# Nanobody swaps against a predicted Leuconostoc oxidoreductase

Target, a predicted oxidoreductase from Leuconostoc (possibly one domain of it): MLFKQLQQQRRSIYSLGKNIAQTPETISDIVTTAVKASPTAFNNQSVRVVVLTGNSHDKLWQIVIDSLKTQVSDQAAYTKSIEKIKNSFLSAYGTVLFYTDMSVVKSFEQNVPLYAENFYDWSEQGHAIAEYATWLALTENGMGASLQHYNPLIDDQVAAAFNIPNAWRLRAQMPFGEILAVPSNKDTIADDERFKYFN

Starting nanobody, numbered sequentially along the chain: QVQLVESGGGLVQAGGSLRLSCAASGSISRIDYMGWYRQAPGKQREVVATSLIGVPPKYADSVKGRFTISRDNDKNTVDLQMNNLKPEDTADYYCRALTLSSTTASEPYWGQGTQVTVSS

A model of the two together, with the target as the first chain:
Amino acid sequence: MLFKQLQQQRRSIYSLGKNIAQTPETISDIVTTAVKASPTAFNNQSVRVVVLTGNSHDKLWQIVIDSLKTQVSDQAAYTKSIEKIKNSFLSAYGTVLFYTDMSVVKSFEQNVPLYAENFYDWSEQGHAIAEYATWLALTENGMGASLQHYNPLIDDQVAAAFNIPNAWRLRAQMPFGEILAVPSNKDTIADDERFKYFN
Amino acid sequence: QVQLVESGGGLVQAGGSLRLSCAASGSISRIDYMGWYRQAPGKQREVVATSLIGVPPKYADSVKGRFTISRDNDKNTVDLQMNNLKPEDTADYYCRALTLSSTTASEPYWGQGTQVTVSS
């Protein structure tokens, strides 16, 4: 498959199931390879990843459900949120958690203080690159995924559940699995609104 | 293993200029950061100017527009051109270097310092 075709094929997939061909070990290798190949500012390698499958995946989404109970006052809105989580994320095969190791970021900020804001911004770019690379790698292997941001609501409970080091800041959750439905369309704005060329 | 040697300090009248130089020697294949710090009597050491590879240099607000850092990556030298010097610029000036090539910054290397005195 040409890389361009892979980029076009990768979509946000919310209808995810559990029937995939890969083992947990193969999935870990796919994710690890993609993250290791992803660049970071000055190769600081500040991106951290946790791969959750089986009971650990289920536990994550139960934490999200429980955490939303305290944040959503409207019972109908809460019920709708739970249905979304169950049908779109809990139904998936597993979830990849993306973190930034803030001890690395802080070390660079302290050592190069005139560039402190740059190291923070670059760390945010770093995990975003790793997320996209991982998403492409999962797509190449016939899986679907979406990107979720229930952080910072869930951070403390997730850290307790999976023994996450204190310095790791949760940035995203990527549920992935069997593609049960393909999204229908994608709107684009005019090219002249986004692209300029100068010679 | 790596030694930093500063030169160019001295006594100068307010409004004058000095050029500091720092040369790195030893077994470093690459230095990502070279910069200047200063320490006035009774004060904490502070950053003055920074040359970080791949980006424009940055300066402390107190020296911006008066000081210019320049770097020769082939020779591992860094210079600080100090113009329109003020009595408050009086300090020991230290060269600093470090490598950012891995998961964290290496231990920084420091020079011995060179004294700058600006008389009114």
């Amino acid at each position: 498959m040409l890389f361009k075709q892979l980029q076009q094929q990768r979509r946000s997939i919310y209808s995810l199931g559990k029937n995939i061909a890969q083992t947990p070990e193969t999935i870990s290798d796919i994710v690890t390879t993609a993250v290791k190949a992803s660049p970071t500012a000055f190769n600081n390698q500040s991106v951290r990843v946790v791969v959750l499958t089986g009971n650990s995946h289920d536990k994550l989404w139960q934490i999200v459900i429980d955490s939303l109970k305290t944040q959503v006052s409207d019972q109908a809105a809460y019920t709708k949120s739970i249905e979304k989580i169950k049908n779109s994320f809990l139904s998936a095969y597993g979830t990849v958690l993306f973190y930034t190791d803030m001890s690395v970021v802080k070390s660079f900020e302290q050592n190069v203080p005139l560039y402190a804001e740059n190291f923070y911004d670059w760390s945010e770019q770093g995990h975003a690159i790793a997320e996209y690379a991982t998403w492409l790698a999962l797509t190449e292997n016939g899986m679907g995924a979406s990107l979720q941001h229930y952080n910072p609501l869930i951070d403390d409970q997730v850290a307790a559940a999976f023994n996450i080091p204190n310095a790791w800041r949760l940035r995203a959750q990527m549920p992935f699995g069997e593609i049960l439905a393909v999204p229908s369309n994608k709107d684009t704005i005019a090219d002249d609104e986004r692209f300029k060329y100068f010679n | 293993q790596v030694q930093l040697v500063e030169s160019g300090g001295g006594l100068v009248q307010a409004g004058g200029s000095l050029r500091l130089s720092c040369a790195a020697s030893g077994s470093i294949s690459r230095i990502d950061y070279m910069g200047w710090y200063r320490q006035a009597p009774g004060k904490q050491r502070e950053v003055v100017a920074t040359s970080l590879i791949g980006v424009p240099p940055k300066y402390a607000d107190s020296v911006k527009g008066r000081f210019t850092i320049s770097r020769d990556n082939d020779k591992n030298t860094v210079d600080l051109q100090m113009n329109n010097l003020k009595p408050e610029d009086t300090a020991d000036y230290y060269c600093r270097a470090l490598t950012l090539s891995s998961t964290t910054a290496s231990e920084p290397y420091w020079g011995q310092g060179t004294q700058v005195t600006v008389s009114s």

None of these binders has been made or tested, so all structures and binding effects are predictions.

## Step 1: V to M at position 55, L to T at 100, S to G at 102

The variant ranks far worse than the starting design, with no reliable binding pose. Originally, V55 in CDR2 rests against target Y115 and W122. In CDR3, L100 meets target F42, F108 and V112, while S102 only grazes the surface. Polar threonine may suit that hydrophobic patch poorly, but no swap is isolated.

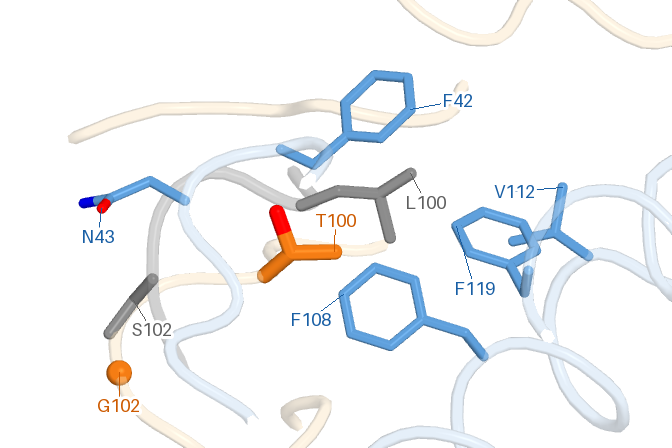
L to T at position 100 and S to G at 102 near target F42, F108 and V112, with old side chains gray, new ones orange and target residues blue. Throughout, dashed lines are the polar contacts of just the one model drawn; the discussion ignores those that don't recur across predictions.

## Step 2: L to T at position 100, T to G at 103, T to R at 104

These CDR3 swaps weaken the modelled interaction sharply, leaving the placement uncertain. Leucine is again removed from the hydrophobic patch, and glycine drops the side chain that leans on target Q45. Binder T104 only skims target V104, S107 and F108.

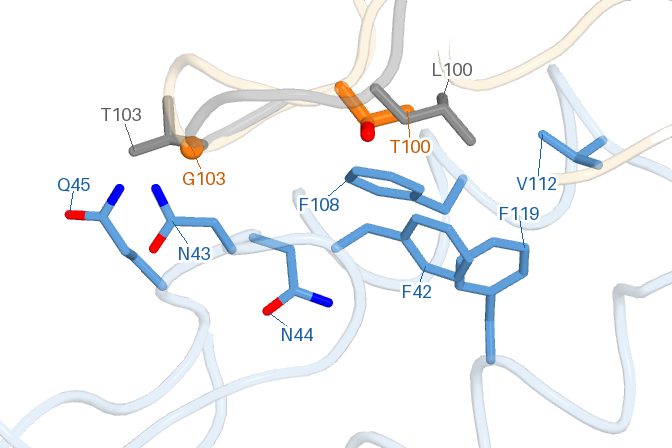
L to T at position 100 and T to G at 103, with target F42, Q45 and F108.

## Step 3: K to L at position 58, L to Q at 98

This pair ranks far worse and yields no dependable complex. In the incumbent, K58 in CDR2 lies along target L114 and Y115 and hydrogen-bonds to target N118, which leucine's side chain cannot do. L98 in CDR3 has little contact with target N111, though its swap may matter too.

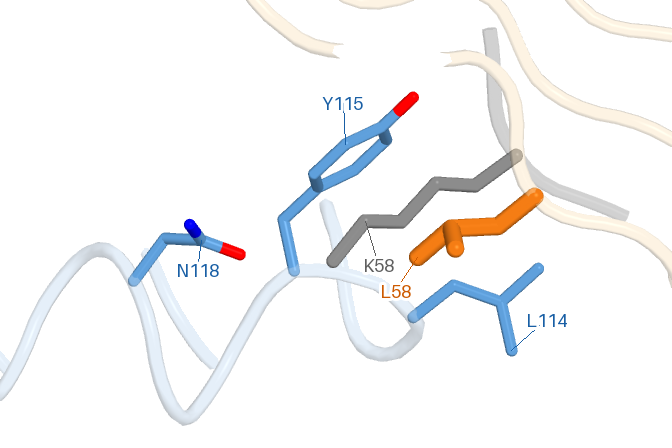
K to L at position 58, with target L114, Y115 and N118.

## Step 4: K to S at position 58, R to T at 96, T to I at 103

The modelled interaction gets much weaker, and no pose is trustworthy. R96 in CDR3 normally hydrogen-bonds to both the backbone and side chain of target N111. Serine and threonine are probably too short to replace the bonds of K58 and R96. Isoleucine also puts a nonpolar group where T103 meets target Q45.

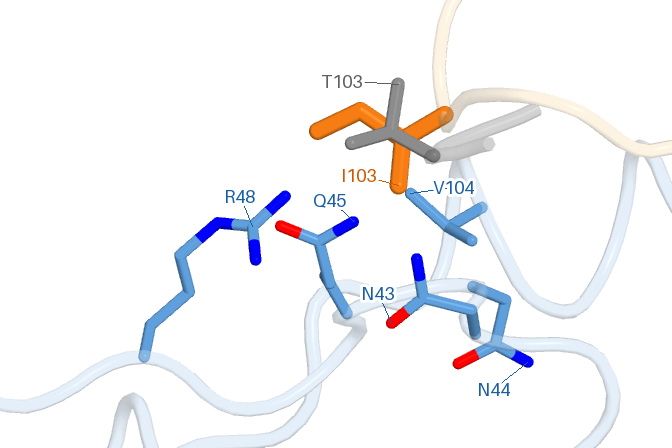
T to I at position 103, overlaid on the earlier pose, with target N44, Q45 and R48.

## Step 5: L to K at position 52, R to S at 96

The ranking is far worse, without a convincing pose. L52 in CDR2 sits among target F42, Y115 and F119, where a buried charge could be costly. Serine also gives up arginine's reach to target N111, so either swap could be responsible.

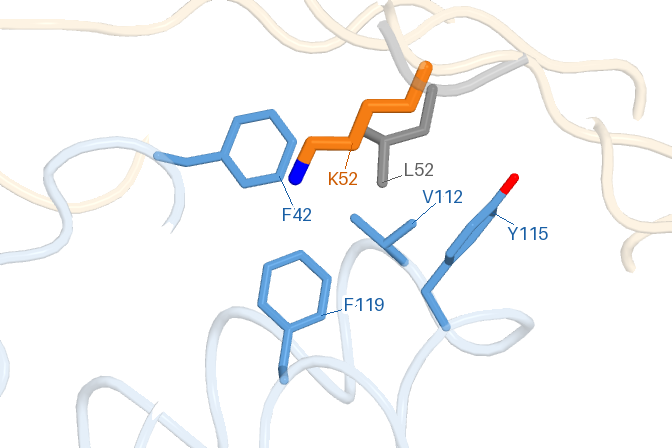
L to K at position 52, overlaid on the earlier pose, with target F42, Y115 and F119.

## Step 6: V to Q at position 55, L to T at 100, T to H at 103

The design ranks far worse and cannot be placed reliably. Polar residues replace V55 and L100, which both meet target aromatic rings, and a bulkier histidine replaces T103 beside target Q45. The recurring T100 is a suspect, but it never appears alone.

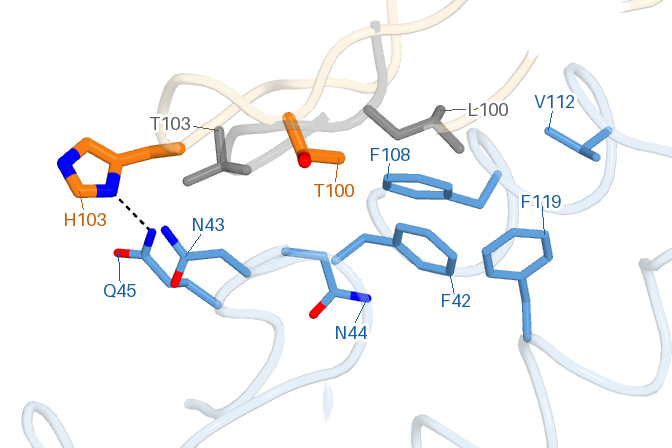
L to T at position 100 and T to H at 103, with target F42, Q45 and F108.

## Step 7: P to R at position 56, R to S at 96

A much weaker modelled interaction follows, with the pose unresolved. P56 in CDR2 hydrogen-bonds to target Y115 through its backbone, which arginine could in principle also do. Losing R96's bonds to target N111 is the more direct explanation, although removing proline may also loosen the loop.

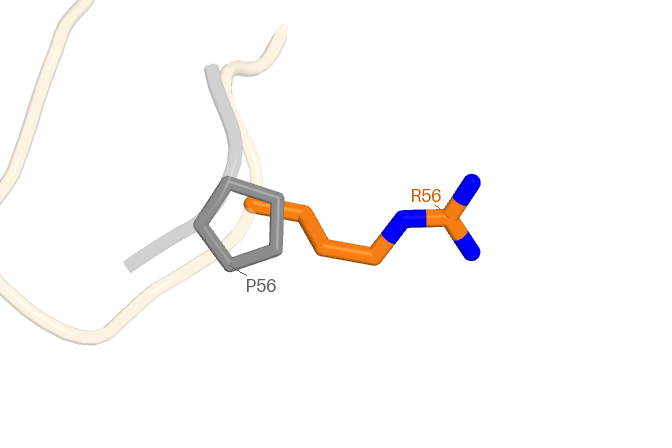
P to R at position 56, with no target residue near enough to draw.

## Step 8: Y to T at position 33, V to R at 55, S to T at 102

This combination ranks far worse and gives no credible pose. Y33 in CDR1 covers target V112, which the smaller threonine may not reach. Arginine adds length and charge where V55 meets target Y115 and W122, while the swap at 102 is conservative and peripheral.

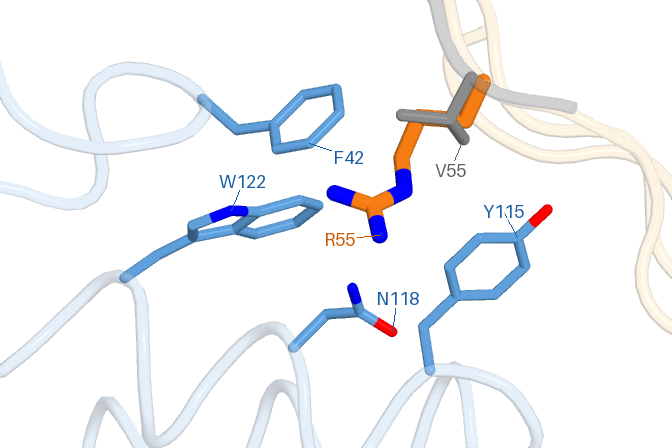
V to R at position 55, overlaid on the earlier pose, with target Y115 and W122.

## Step 9: Y to R at position 33, S to T at 102

The modelled interaction is far weaker and the binding mode uncertain, so the starting design remains the incumbent. Since S102 makes little contact, the likelier cause is trading Y33's ring for a flexible, charged chain against nonpolar target V112.

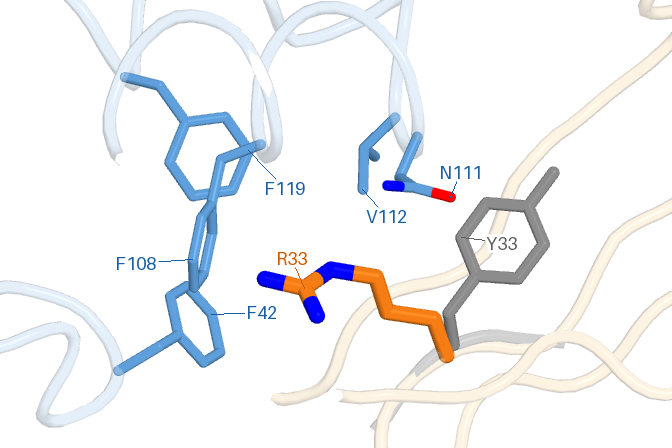
Y to R at position 33, overlaid on the earlier pose, with target F108, N111 and V112.

## Step 10: V to L at position 55, A to L at 105

The modelled interaction gets stronger, and this variant becomes the incumbent. L55 keeps valine's contacts with target Y115 and W122. In CDR3, A105 reaches only target N111, whereas L105 also covers S107 and F108 on the same helix, plausibly burying more surface.

Elsewhere, binder L98 settles against target N111 and the backbone of binder L52 hydrogen-bonds to target Y115, while K58 loses its bond to target N118. Neither leucine swap can take sole credit.

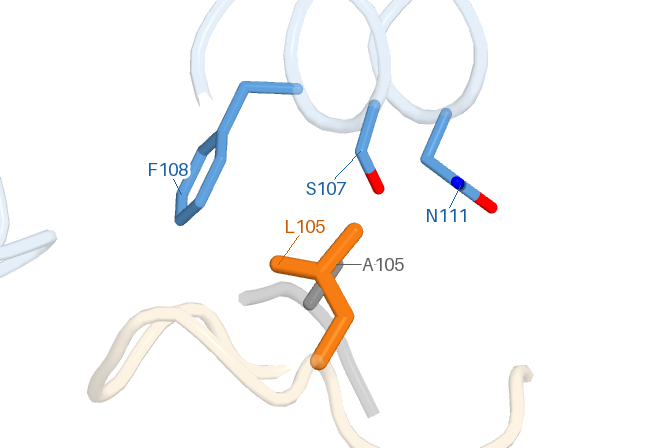
A to L at position 105, with target S107, F108 and N111.

## Step 11: D to I at position 32, T to G at 103, T to R at 104

The trio ranks better and is carried forward. I32 in CDR1 touches target F42 less than D32 does, and G103 gives up threonine's close contact with target N44 and Q45. Like the threonine before it, R104 has no consistent partner. Binder K58 regains its bond to target N118, but L52 loses its backbone bond and its contact with target V112, and framework V47 leaves target P113.

These contacts do not readily explain the gain. G103 and R104 also appear in step 2, which adds suspicion of T100 there, though the rest of the binder differs too.

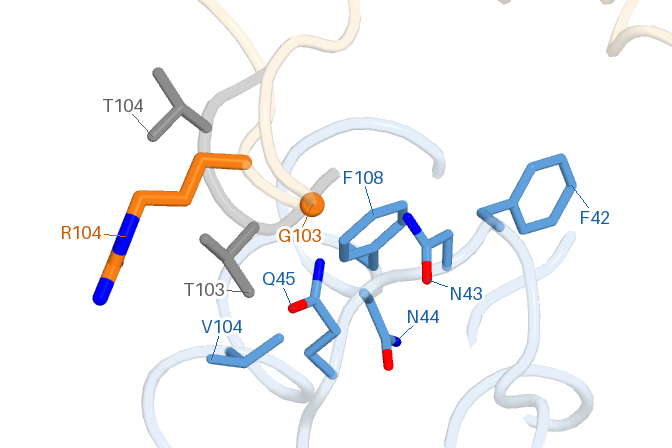
T to G at position 103 and T to R at 104, with target F42, N44 and Q45.

## Step 12: L to E at position 55, L to V at 100, S to R at 102

The ranking is about level, and the incumbent stays. E55 still lies against target Y115 and W122, so this position can accept a charge, at least in this combination. V100 keeps target F108 but loses F42, and R102, like serine, only brushes target Q45. Binder R96 loses a bond to target N111, perhaps offset by new contacts with target V112 and P113.

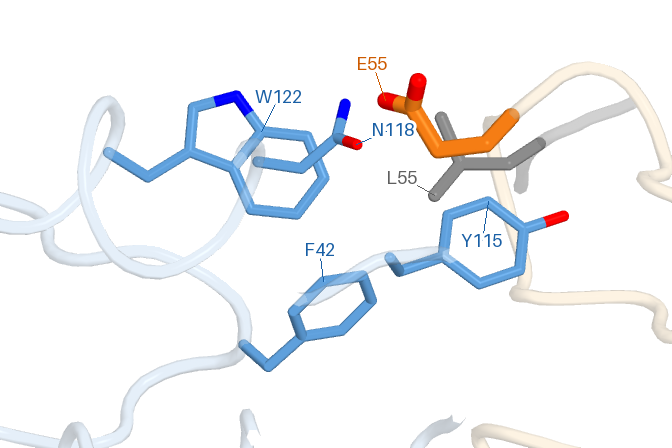
L to E at position 55, with target Y115 and W122.

## Step 13: P to G at position 56, S to G at 102, L to I at 105

The modelled interaction gets weaker, so the swaps are dropped. The contacts do not show why: G56 keeps the backbone bond to target Y115, G102 stays marginal beside target Q45, and I105 retains target F108 and N111. Binder I53 even gains target F42. The added glycines may make the loops too flexible.

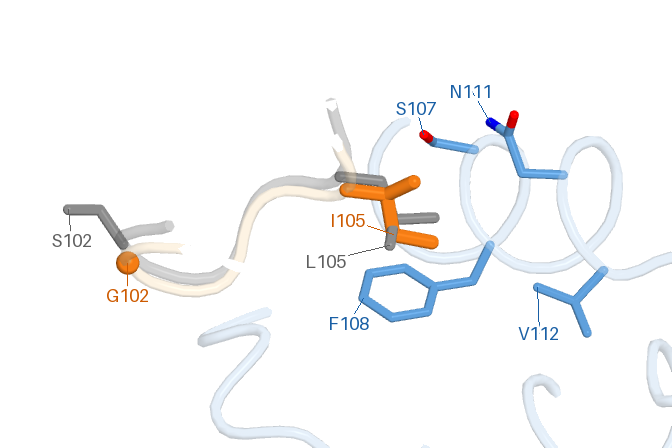
L to I at position 105 and S to G at 102, with target S107, F108 and N111.

## Step 14: P to I at position 57, G to H at 103, L to Y at 105

This set ranks far worse than the incumbent. Y105 leaves leucine's partners, target F108 and N111, for target S103 and V104, hydrogen-bonding to the serine. H103 moves from the target's F42–Q45 loop to graze target V104, and I57 in CDR2 loses proline's faint contact with target Y115.

Despite new contacts, including a bond from binder R104 to target N43's backbone, L100 loses target F42 and K58 its bond to target N118. The larger rings may push CDR3 out of place.

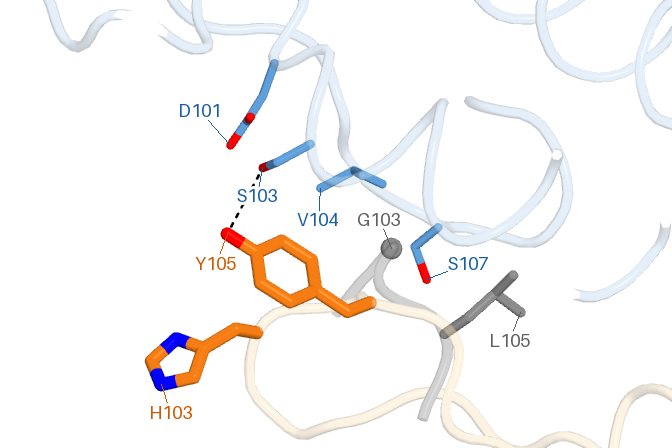
L to Y at position 105 and G to H at 103, with the old binder overlaid on the new pose beside target S103, V104 and S107.

## Step 15: Y to G at position 33, L to K at 98, L to G at 105

The modelled interaction weakens greatly, and no reliable pose emerges. The glycines remove the side chains covering target V112, F108 and N111, while lysine puts a charge where L98 rests on target N111. The combined loss of nonpolar surface probably explains the result.

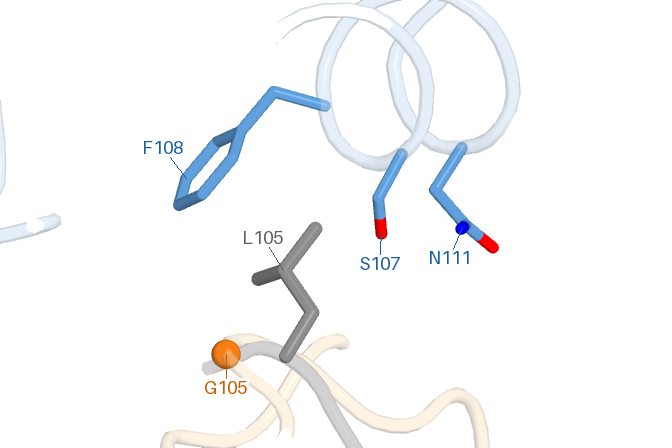
L to G at position 105, overlaid on the earlier pose, with target S107, F108 and N111.

## Step 16: L to I at position 52, P to Q at 57, S to R at 102

The variant ranks better and replaces the incumbent. I52 keeps leucine's contacts with target F42 and Y115 and adds V112, although binder L100 loses target F108. Q57 has no regular partner, and R102 only skims target Q45, as serine does. Isoleucine's branched shape may fit the hydrophobic patch better, but its effect is not isolated.

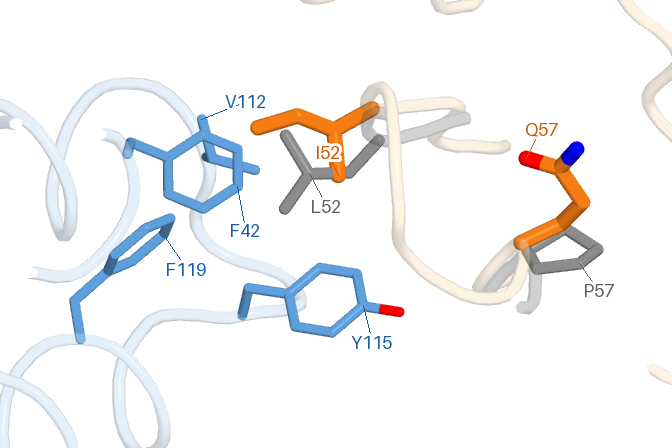
L to I at position 52 and P to Q at 57, with target F42, V112, Y115 and F119.

## The resulting design

Best overall, combining the swaps of steps 10, 11 and 16: QVQLVESGGGLVQAGGSLRLSCAASGSISRIIYMGWYRQAPGKQREVVATSIIGLPQKYADSVKGRFTISRDNDKNTVDLQMNNLKPEDTADYYCRALTLSRGRLSEPYWGQGTQVTVSS

It ranks far better than the start, and its predicted interface is confident. In this model, binder I32 and L55 also rest against target F42. Binder R104 forms a salt bridge with target D101, though it sits near the like charge of target R48.

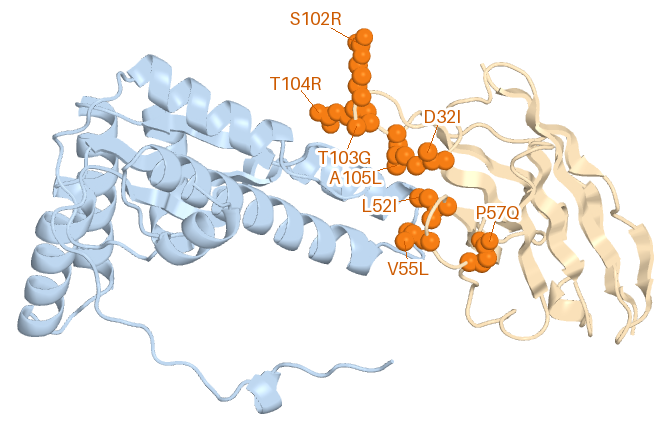
The whole final complex, with the target pale blue, the binder pale orange and side chains that differ from the start as orange spheres.

## What this target wants

The predictions favor nonpolar coverage of target F42, F108, V112, L114, Y115 and W122. On the binder, that means tyrosine at 33, isoleucine or leucine at 52, and leucine at 55, 100 and 105, supported by I32, V47, T50 and L98. They also favor long hydrogen-bond donors, R96 for target N111 and K58 for target L114's backbone and N118, alongside P56's backbone bond to target Y115.

Binder position 102 tolerates arginine, and E55 with V100 is neutral in one combination. Poorly ranked designs suggest avoiding threonine at 100, short residues at 58 or 96, lysine at 52, loss of the ring at 33, and glycine or tyrosine at 105. Every step combines swaps, so these predicted preferences remain inferences.